Point mutations in a minibinder against a hydrogenase maturation protease

The target is a hydrogenase maturation protease from the PVC group of bacteria.

Target sequence: MGHWPLDIETPKPLLVYGYGNPGRQDDGVGVALAEELEAWARAEGVEGVVFDTNYQLNAEDALAVAEARAVVFIDAAAEGAEPFEFRRLKPRGEIAFSTHAMSPESVLALAEELYGATPPAWLLAIRGHSWEPNEPATPAALAHLAAAAAFLRKWIRPPRSGSAESGAPGHPCEALRPGPDGGDHCRRERE

Starting binder sequence: MRTFKSKEERREYQRQAVVKKQLKKYYPDLSEKNIKRILEIAKEIGDEGYDYILEQVEKRKKEEQ

In silico complex, binder last:
């Protein structure tokens, strides 16, 4: 609840969107991570970031994507790298016109189609292990969640460089940062 | 910045906005009054109402391709 930047006079935020089904064991870790990061951001005074969660992505998420300067989607994956994979996304997909679940690439494609918006976007896929109904997340998935949390906290709020006279003390950097393939934008603002 | 009473209210607002944008794009001859009535009816019906609108939008989109 609280604030949601829906007009052009508010600087566009980084959108962090965790999705999955908490009722299906490890499928809930994407939601859990987004909630943990929201609590962290509030406690640490991190600005310029908004958090959302849902059990799936829907077409309405295209508006939030269009209003973001960058997007990080977080979900669980049954396969792939441990503890998690972090990769750049491109808009792709044909299914954009229903209340059924959408892929993050499809939501990006819809945002481009309707709003002309193509913010850079990433997927952080937390490696899960088990998907049983009404069971708590596995210890392995919780360890992977912790690793992903440490990674994303630094990605969202990178440590200050050694320059003391840069003029951006403590303010969280809203700059975009690609995954391991390089390319940096401003990581922090000077004050 | 907009303030909502709940997450559900915010998501409904976003849903209305996205469907409105699709209607304007694929049915450009609809008046604002007609779009408003369509969206009000969809909200009253719920998911099935929105699904019907989006199916019509998808059909129109495919006809234009």
């Amino acid at each position: 609840m609280g604030h949601w930047p829906l007009d052009i006079e508010t600087p566009k935020p980084l959108l962090v969107y965790g999705y999955g089904n908490p009722g299906r064991q490890d499928d809930g870790v994407g939601v859990a991570l987004a909630e943990e990061l929201e609590a962290w951001a509030r406690a640490e005074g991190v600005e310029g970031v908004v958090f959302d969660t849902n059990y799936q992505l829907n077409a309405e998420d295209a508006l939030a994507v269009a209003e973001a300067r960058a997007v990080v989607f977080i979900d669980a994956a049954a396969e792939g790298a441990e503890p998690f994979e972090f990769r750049r996304l491109k808009p792709r997909g044909e299914i954009a016109f229903s209340t059924h679940a959408m892929s993050p690439e499809s939501v990006l494609a819809l945002a481009e189609e309707l709003y002309g918006a193509t913010p850079p976007a990433w997927l952080l896929a937390i490696r899960g292990h088990s998907w049983e109904p009404n069971e708590p997340a596995t210890p392995a998935a919780l360890a992977h969640l912790a690793a992903a949390a440490a990674f994303l906290r630094k990605w969202i709020r990178p440590p200050r460089s050694g320059s003391a006279e840069s003029g951006a003390p403590g303010h969280p950097c809203e700059a975009l940062r690609p995954g391991p393939d390089g390319g940096d934008h401003c990581r922090r603002e000077r004050e | 910045m907009r303030t909502f009473k709940s997450k559900e209210e915010r998501r409904e607002y976003q849903r209305q906005a996205v469907v409105k944008k699709q209607l304007k794009k694929y049915y450009p001859d609809l008046s604002e009054k007609n779009i408003k009535r369509i969206l009000e009816i969809a909200k009253e019906i719920g998911d099935e109402g929105y699904d019907y609108i989006l199916e019509q939008v998808e059909k129109r989109k495919k006809e234009e391709q």

Nothing here was measured: every structure and outcome is a computed prediction.

The first mutant changed lysine 21, in the binder's first helix, to leucine. The calculation strongly disfavored it. Lys21 had rested against the target's Leu114 and Tyr115, whereas the mutant could not be placed on the target with confidence. Leucine might seem a natural match for such neighbors, but the site may need lysine's longer, unbranched chain.

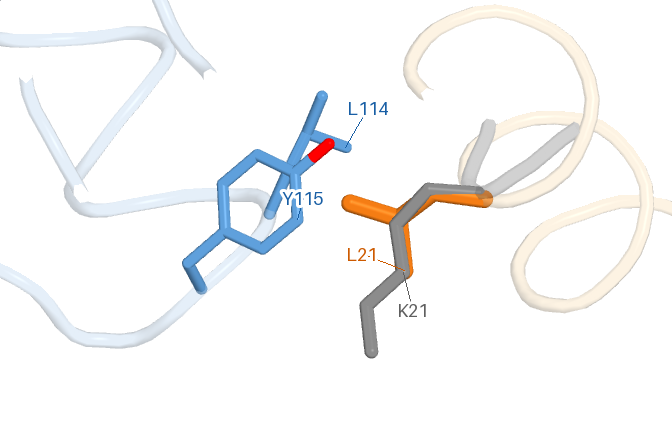
Lysine 21 to leucine, overlaid on the earlier pose near Leu114 and Tyr115, with the old side chain gray, the new one orange and target residues blue. Each close-up shows one of several predicted models, with close polar atoms joined by dashes; the discussion ignores those that don't recur across predictions.

Changing arginine 11 to isoleucine, in the same helix, was strongly disfavored. Arg11 had formed salt bridges with the target's Asp52, Glu60 and Asp61 and a hydrogen bond with its Tyr17. No reliable binding mode emerged for the mutant, probably in part because a hydrocarbon side chain offers these acidic groups neither charge nor hydrogen bonds.

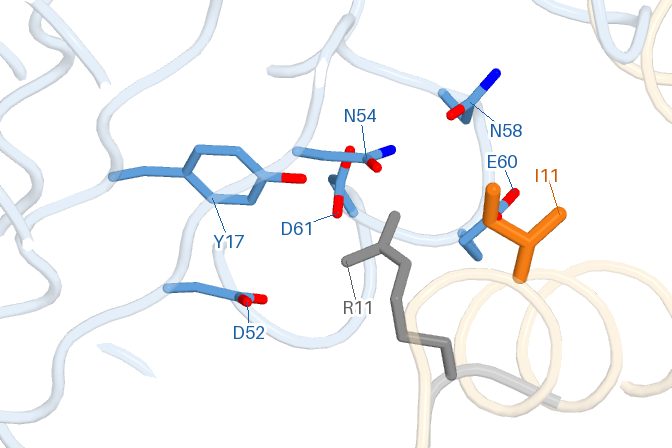
Arginine 11 to isoleucine, overlaid on the earlier pose near the target's Tyr17, Asp52, Glu60 and Asp61.

Glutamine 22 to phenylalanine, together with lysine 25 to tyrosine, was disfavored by the calculation. Phe22 kept the glutamine's contacts with the target's Phe97 and Leu114 and also reached Leu110. However, Tyr25 made no lasting contact, whereas Lys25 had hydrogen-bonded to the backbone of the target's Glu113. That loss may have outweighed the added packing, though the mutations were not separated.

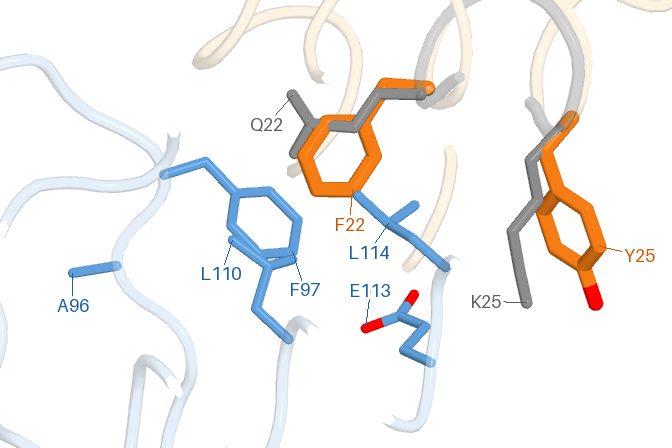
Glutamine 22 to phenylalanine and lysine 25 to tyrosine, with the target's Phe97, Leu110, Glu113 and Leu114.

The calculation favored glutamate 44 to alanine, in the second helix, combined with aspartate 51 to asparagine, in the third. Both entered the working design. Position 44 stayed clear of the target. Asp51 had packed against and hydrogen-bonded to the target's Thr99, while Asn51 lay against Ser98, which the binder's Leu54 ceased to touch. These contacts do not explain the gain, although shedding negative charge could help against a largely acidic site.

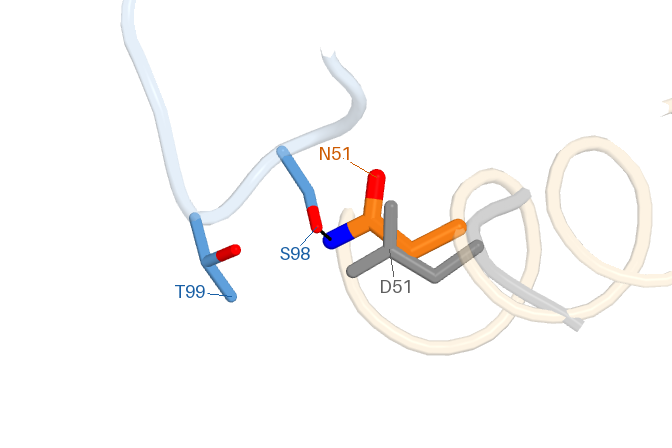
Aspartate 51 to asparagine, beside the target's Ser98 and Thr99.

Phenylalanine 4 to leucine with arginine 11 to histidine was strongly disfavored. Phe4, in the binder's N-terminal loop, had leaned on the target's Trp4 and made a backbone hydrogen bond with its Gly2. The mutant's placement was too uncertain to yield contacts. Histidine, short and mostly uncharged, is unlikely to sustain arginine's salt bridges, but the smaller side chain at position 4 may also have contributed.

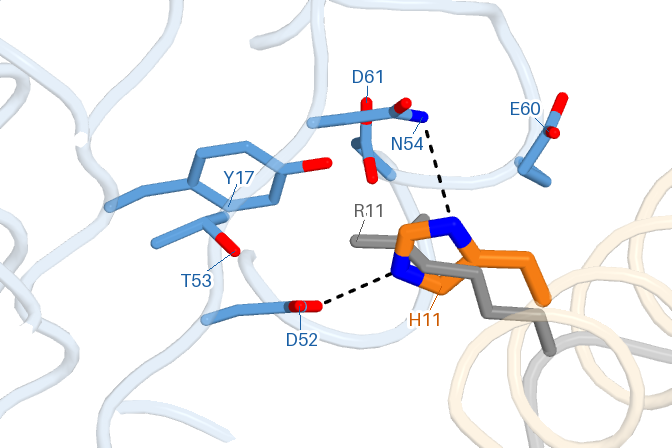
Arginine 11 to histidine, with the target's Tyr17, Asp52, Glu60 and Asp61.

Valine 19 to threonine, paired with glutamate 64 to leucine near the binder's C-terminus, was favored, and both mutations were kept. Neither position held a steady contact with the target before or after, so the interface offers no direct explanation. The effect may have come through the binder's own fold or charge.

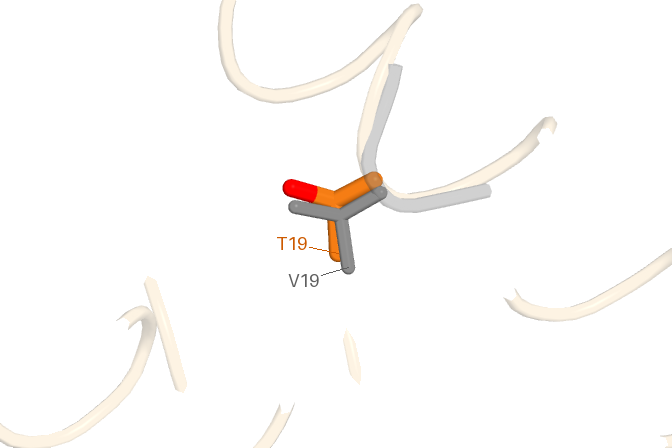
Valine 19 to threonine, with no target residue near enough to be drawn.

Tyrosine 13 to valine, in the first helix, was disfavored. Tyr13 had only grazed the target's Leu63, and Val13 lost even that. The ring may have covered the edge of the interface, and valine, which branches close to the backbone, also suits helices poorly.

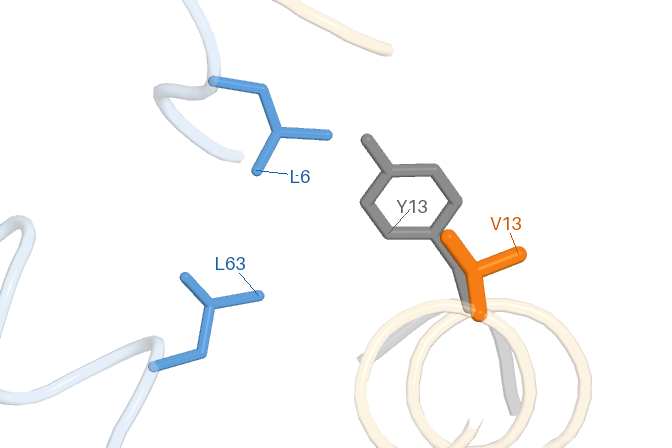
Tyrosine 13 to valine, near the target's Leu6 and Leu63.

Glutamine 22 to leucine was favored by the calculation and joined the working design. By this stage Gln22 touched only the target's Leu114, whereas Leu22 packed against both Leu114 and Phe97. A nonpolar side chain probably suits this greasy patch better than an amide does. The binder's Lys25 also traded its backbone hydrogen bond to the target's Glu113 for packing and a salt bridge with that residue, and the binder's Glu55 settled against the target's Ser98.

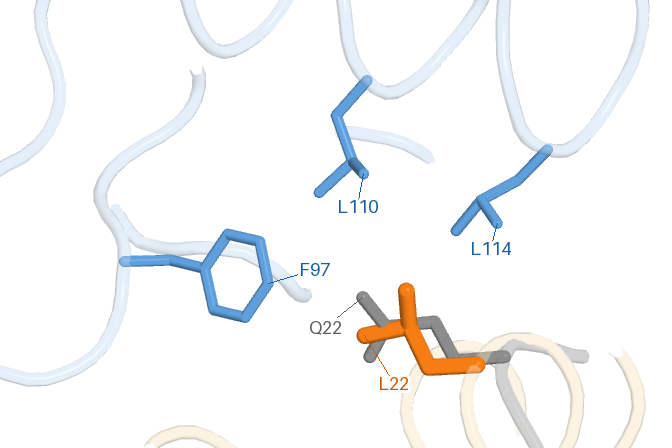
Glutamine 22 to leucine, with the target's Phe97, Leu110 and Leu114.

The calculation disfavored arginine 11 to tyrosine. Tyr11 lay against the target's Asp52 and hydrogen-bonded to it and to the backbone of Thr53, but the salt bridges and the bond to Tyr17 were gone. Neutral hydrogen bonds apparently could not replace a positive charge shared among neighboring acids.

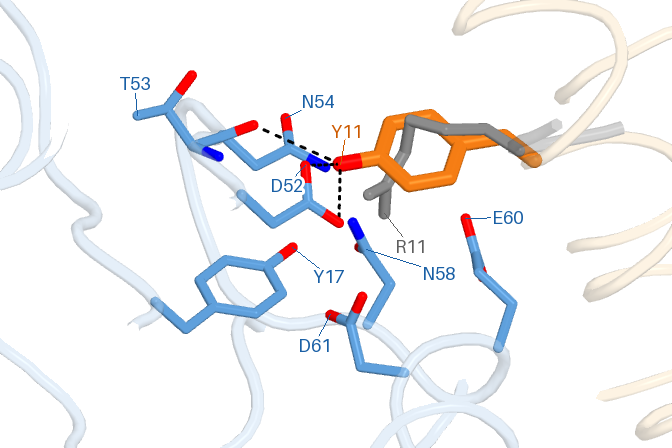
Arginine 11 to tyrosine, with the target's Tyr17, Asp52, Thr53, Glu60 and Asp61.

Arginine 2 to alanine with lysine 62 to tyrosine was essentially neutral, and neither was adopted. Ala2 lost the arginine's backbone hydrogen bond to the target's Trp4 and its packing on Leu6, and the binder's Met1 let go of the target's Asp7. Position 62 remained off the interface. The binder's extreme N-terminus therefore seemed to contribute little, unless Tyr62 offset the loss.

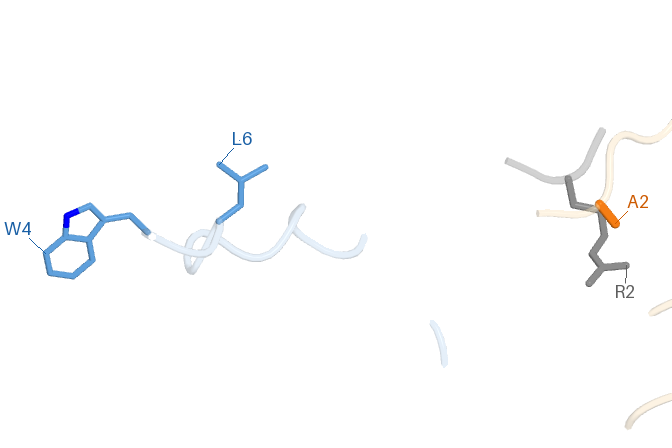
Arginine 2 to alanine, beside the target's Trp4 and Leu6.

Threonine 3 to lysine with glutamine 14 to leucine was neither favored nor disfavored, and the working design stood. Position 3 brushed the target's N-terminal loop either way. Leu14 kept the glutamine's contact with the target's Leu63 and added Glu60, while the binder's Glu58 gained a hydrogen bond to the backbone of the target's Phe97. The binder's Lys7 left the target's Asp52 and Thr53 backbone for a salt bridge with Glu38, and its Met1 again lost its hydrogen bond. Gains and losses may simply have canceled.

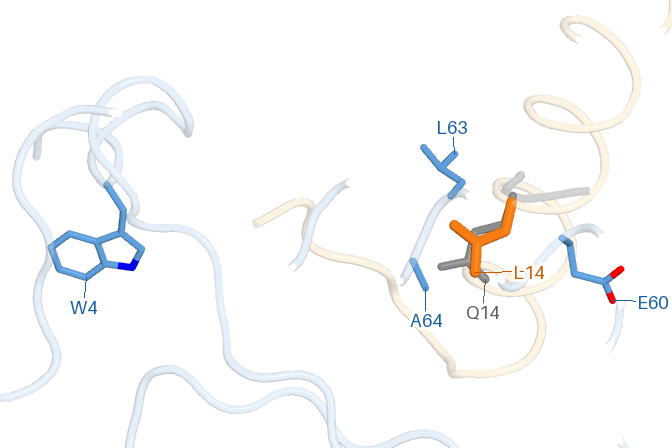
Glutamine 14 to leucine, with the target's Trp4, Glu60, Leu63 and Ala64.

Arginine 11 to lysine with tyrosine 26 to histidine was disfavored. Lys11 retained the target's Tyr17, Asp52 and Asp61 as partners but lost Glu60. His26 hydrogen-bonded to the target's Glu113 as the tyrosine had, and the binder's Lys25 regained its bond to that residue's backbone. Arginine's broad guanidinium group may span the acidic cluster better than lysine's compact amine, although a cost from His26 cannot be excluded.

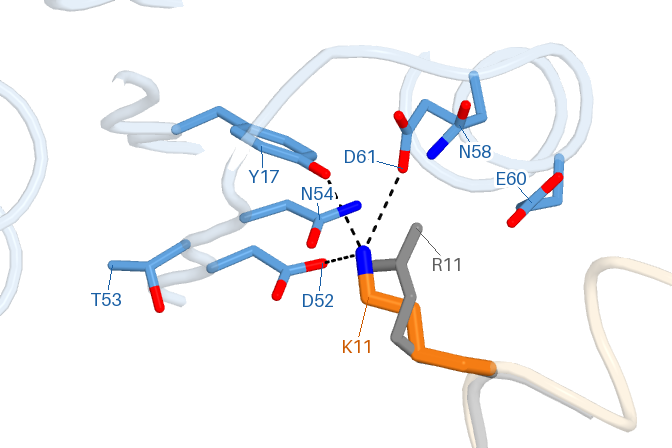
Arginine 11 to lysine, with the target's Tyr17, Asp52, Glu60 and Asp61.

The calculation strongly disfavored valine 18 to tyrosine combined with lysine 21 to glutamine. Val18 had nestled among the target's Ala59, Glu60, Leu63 and Tyr115, with Lys21 alongside on Leu114 and Tyr115. The mutant found no dependable position on the target. Tyrosine may have been too bulky for the recess, but the loss of Lys21 could equally have been responsible.

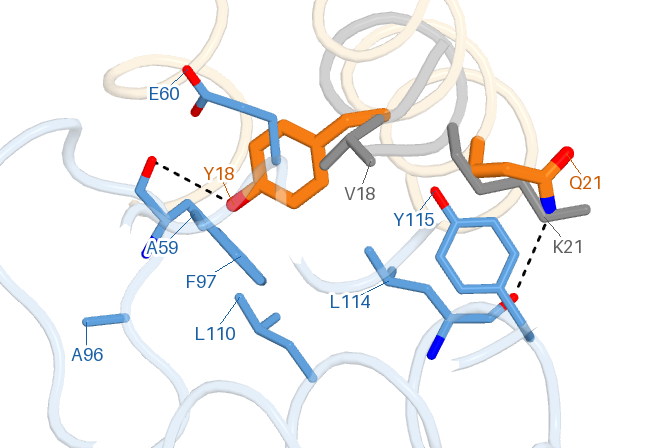
Valine 18 to tyrosine and lysine 21 to glutamine, near the target's Ala59, Glu60, Leu114 and Tyr115.

Valine 18 to alanine, made alone, was strongly disfavored. Ala18 only skimmed the target's Ala59, Glu60, Leu114 and Tyr115, and both it and the binder's Gln14 lost contact with Leu63. A new hydrogen bond from the binder's Lys21 to the backbone of the target's Leu114 did not compensate. A lone methyl group probably left the recess underfilled.

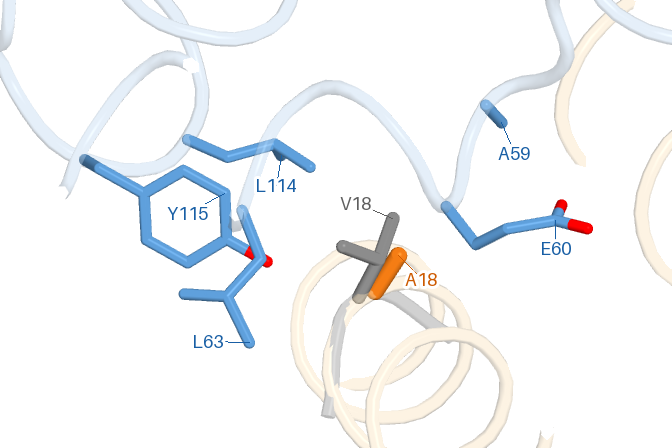
Valine 18 to alanine, with the target's Ala59, Glu60, Leu63, Leu114 and Tyr115.

Arginine 2 to lysine with arginine 11 to glycine was disfavored. Neither new residue engaged the target steadily, and the binder's Met1 released the target's Asp7. Since similar N-terminal losses had been tolerated with Ala2, the missing Arg11 network was the likelier cause. The contacts do not explain why this mutant fared less badly than the one carrying Ile11.

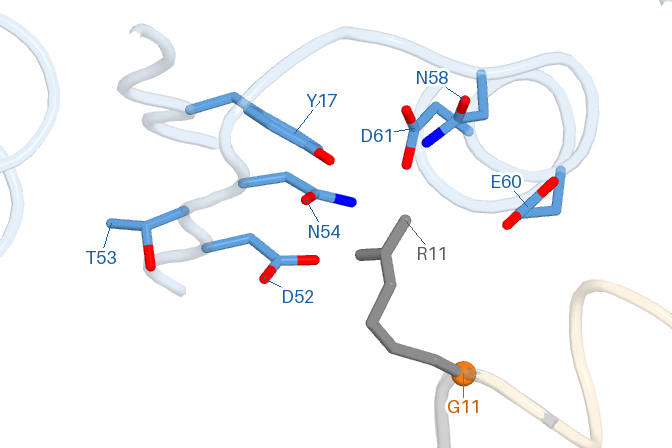
Arginine 11 to glycine, facing the target's Tyr17, Asp52, Glu60 and Asp61.

Leucine 54 to glutamate with valine 57 to isoleucine, both in the third helix, was disfavored. Both original residues had packed against the target's Phe97; Glu54 still did, but Ile57 scarcely reached it. The binder's Glu55 and Glu58 lost their hold on the target's Ser98, although its Gln65 gained a hydrogen bond to the target's Glu94. A carboxylate beside an aromatic ring and a poorly seated isoleucine may each have loosened this helix's fit.

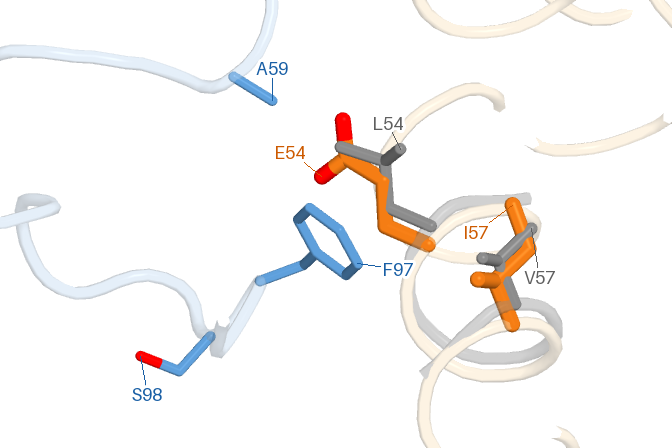
Leucine 54 to glutamate and valine 57 to isoleucine, with the target's Ala59, Phe97 and Ser98.

Leucine 22 to valine with valine 57 to isoleucine was strongly disfavored. Val22 still touched the target's Phe97 and Leu114, but Ile57 made no lasting contact, and the binder's Glu55 and Glu58 again lost the target's Ser98. That recurring loss suggests that Ile57 shifted the third helix, while the shorter Val22 may have covered its patch less fully.

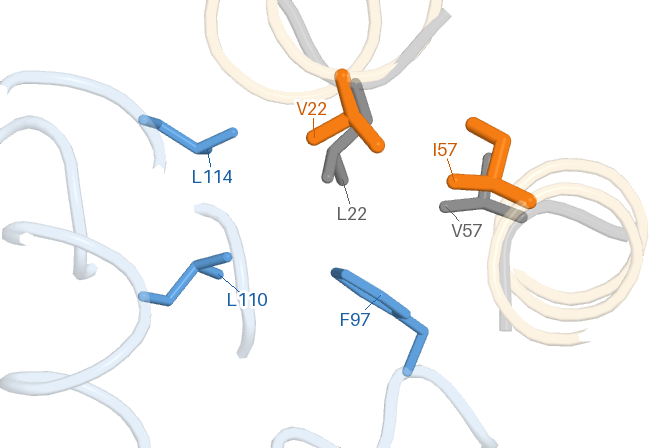
Leucine 22 to valine and valine 57 to isoleucine, with the target's Phe97, Leu110 and Leu114.

The best design overall carried valine 19 to threonine, glutamine 22 to leucine, glutamate 44 to alanine, aspartate 51 to asparagine and glutamate 64 to leucine. The calculation strongly favored it over the starting binder and modelled its interface with confidence.

Final binder sequence: MRTFKSKEERREYQRQAVTKKLLKKYYPDLSEKNIKRILEIAKAIGDEGYNYILEQVEKRKKELQ

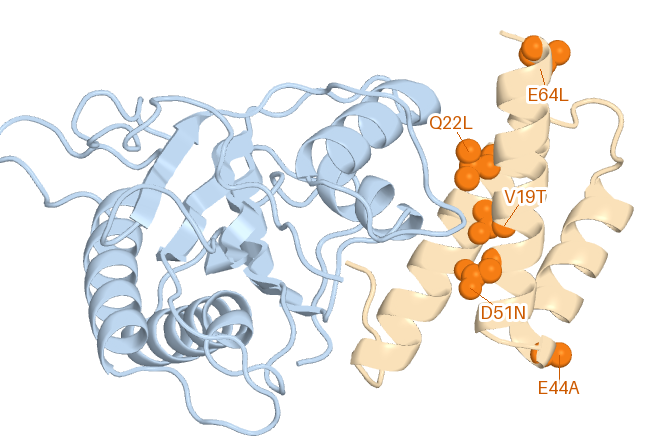
The final complex, with the target pale blue, the binder pale orange and side chains that differ from the start as orange spheres.

Against this target, the predictions favor a first helix that combines positive charge with well-fitted nonpolar side chains. They prefer arginine at binder position 11, facing the target's Asp52, Glu60 and Asp61, with Lys7 and Arg10 also meeting Asp52. They favor valine at position 18 in the recess by the target's Leu63 and Tyr115, lysine at 21 across Leu114 and Tyr115, leucine at 22 against Phe97 and Leu114, and tyrosine over valine at 13.

In the modelled complex, the binder's Lys25, Tyr26 and Lys61 supply polar partners for the target's Glu113, while its Leu54 and Val57 cover Phe97 and its Glu58 hydrogen-bonds to Ser98. Positions 2, 3, 14 and 62 appear more tolerant. The predictions argue against replacing Arg11 or Lys21, shrinking Val18 or, on the evidence of paired mutations only, enlarging Val18 or disturbing the third helix's fit around the target's Phe97.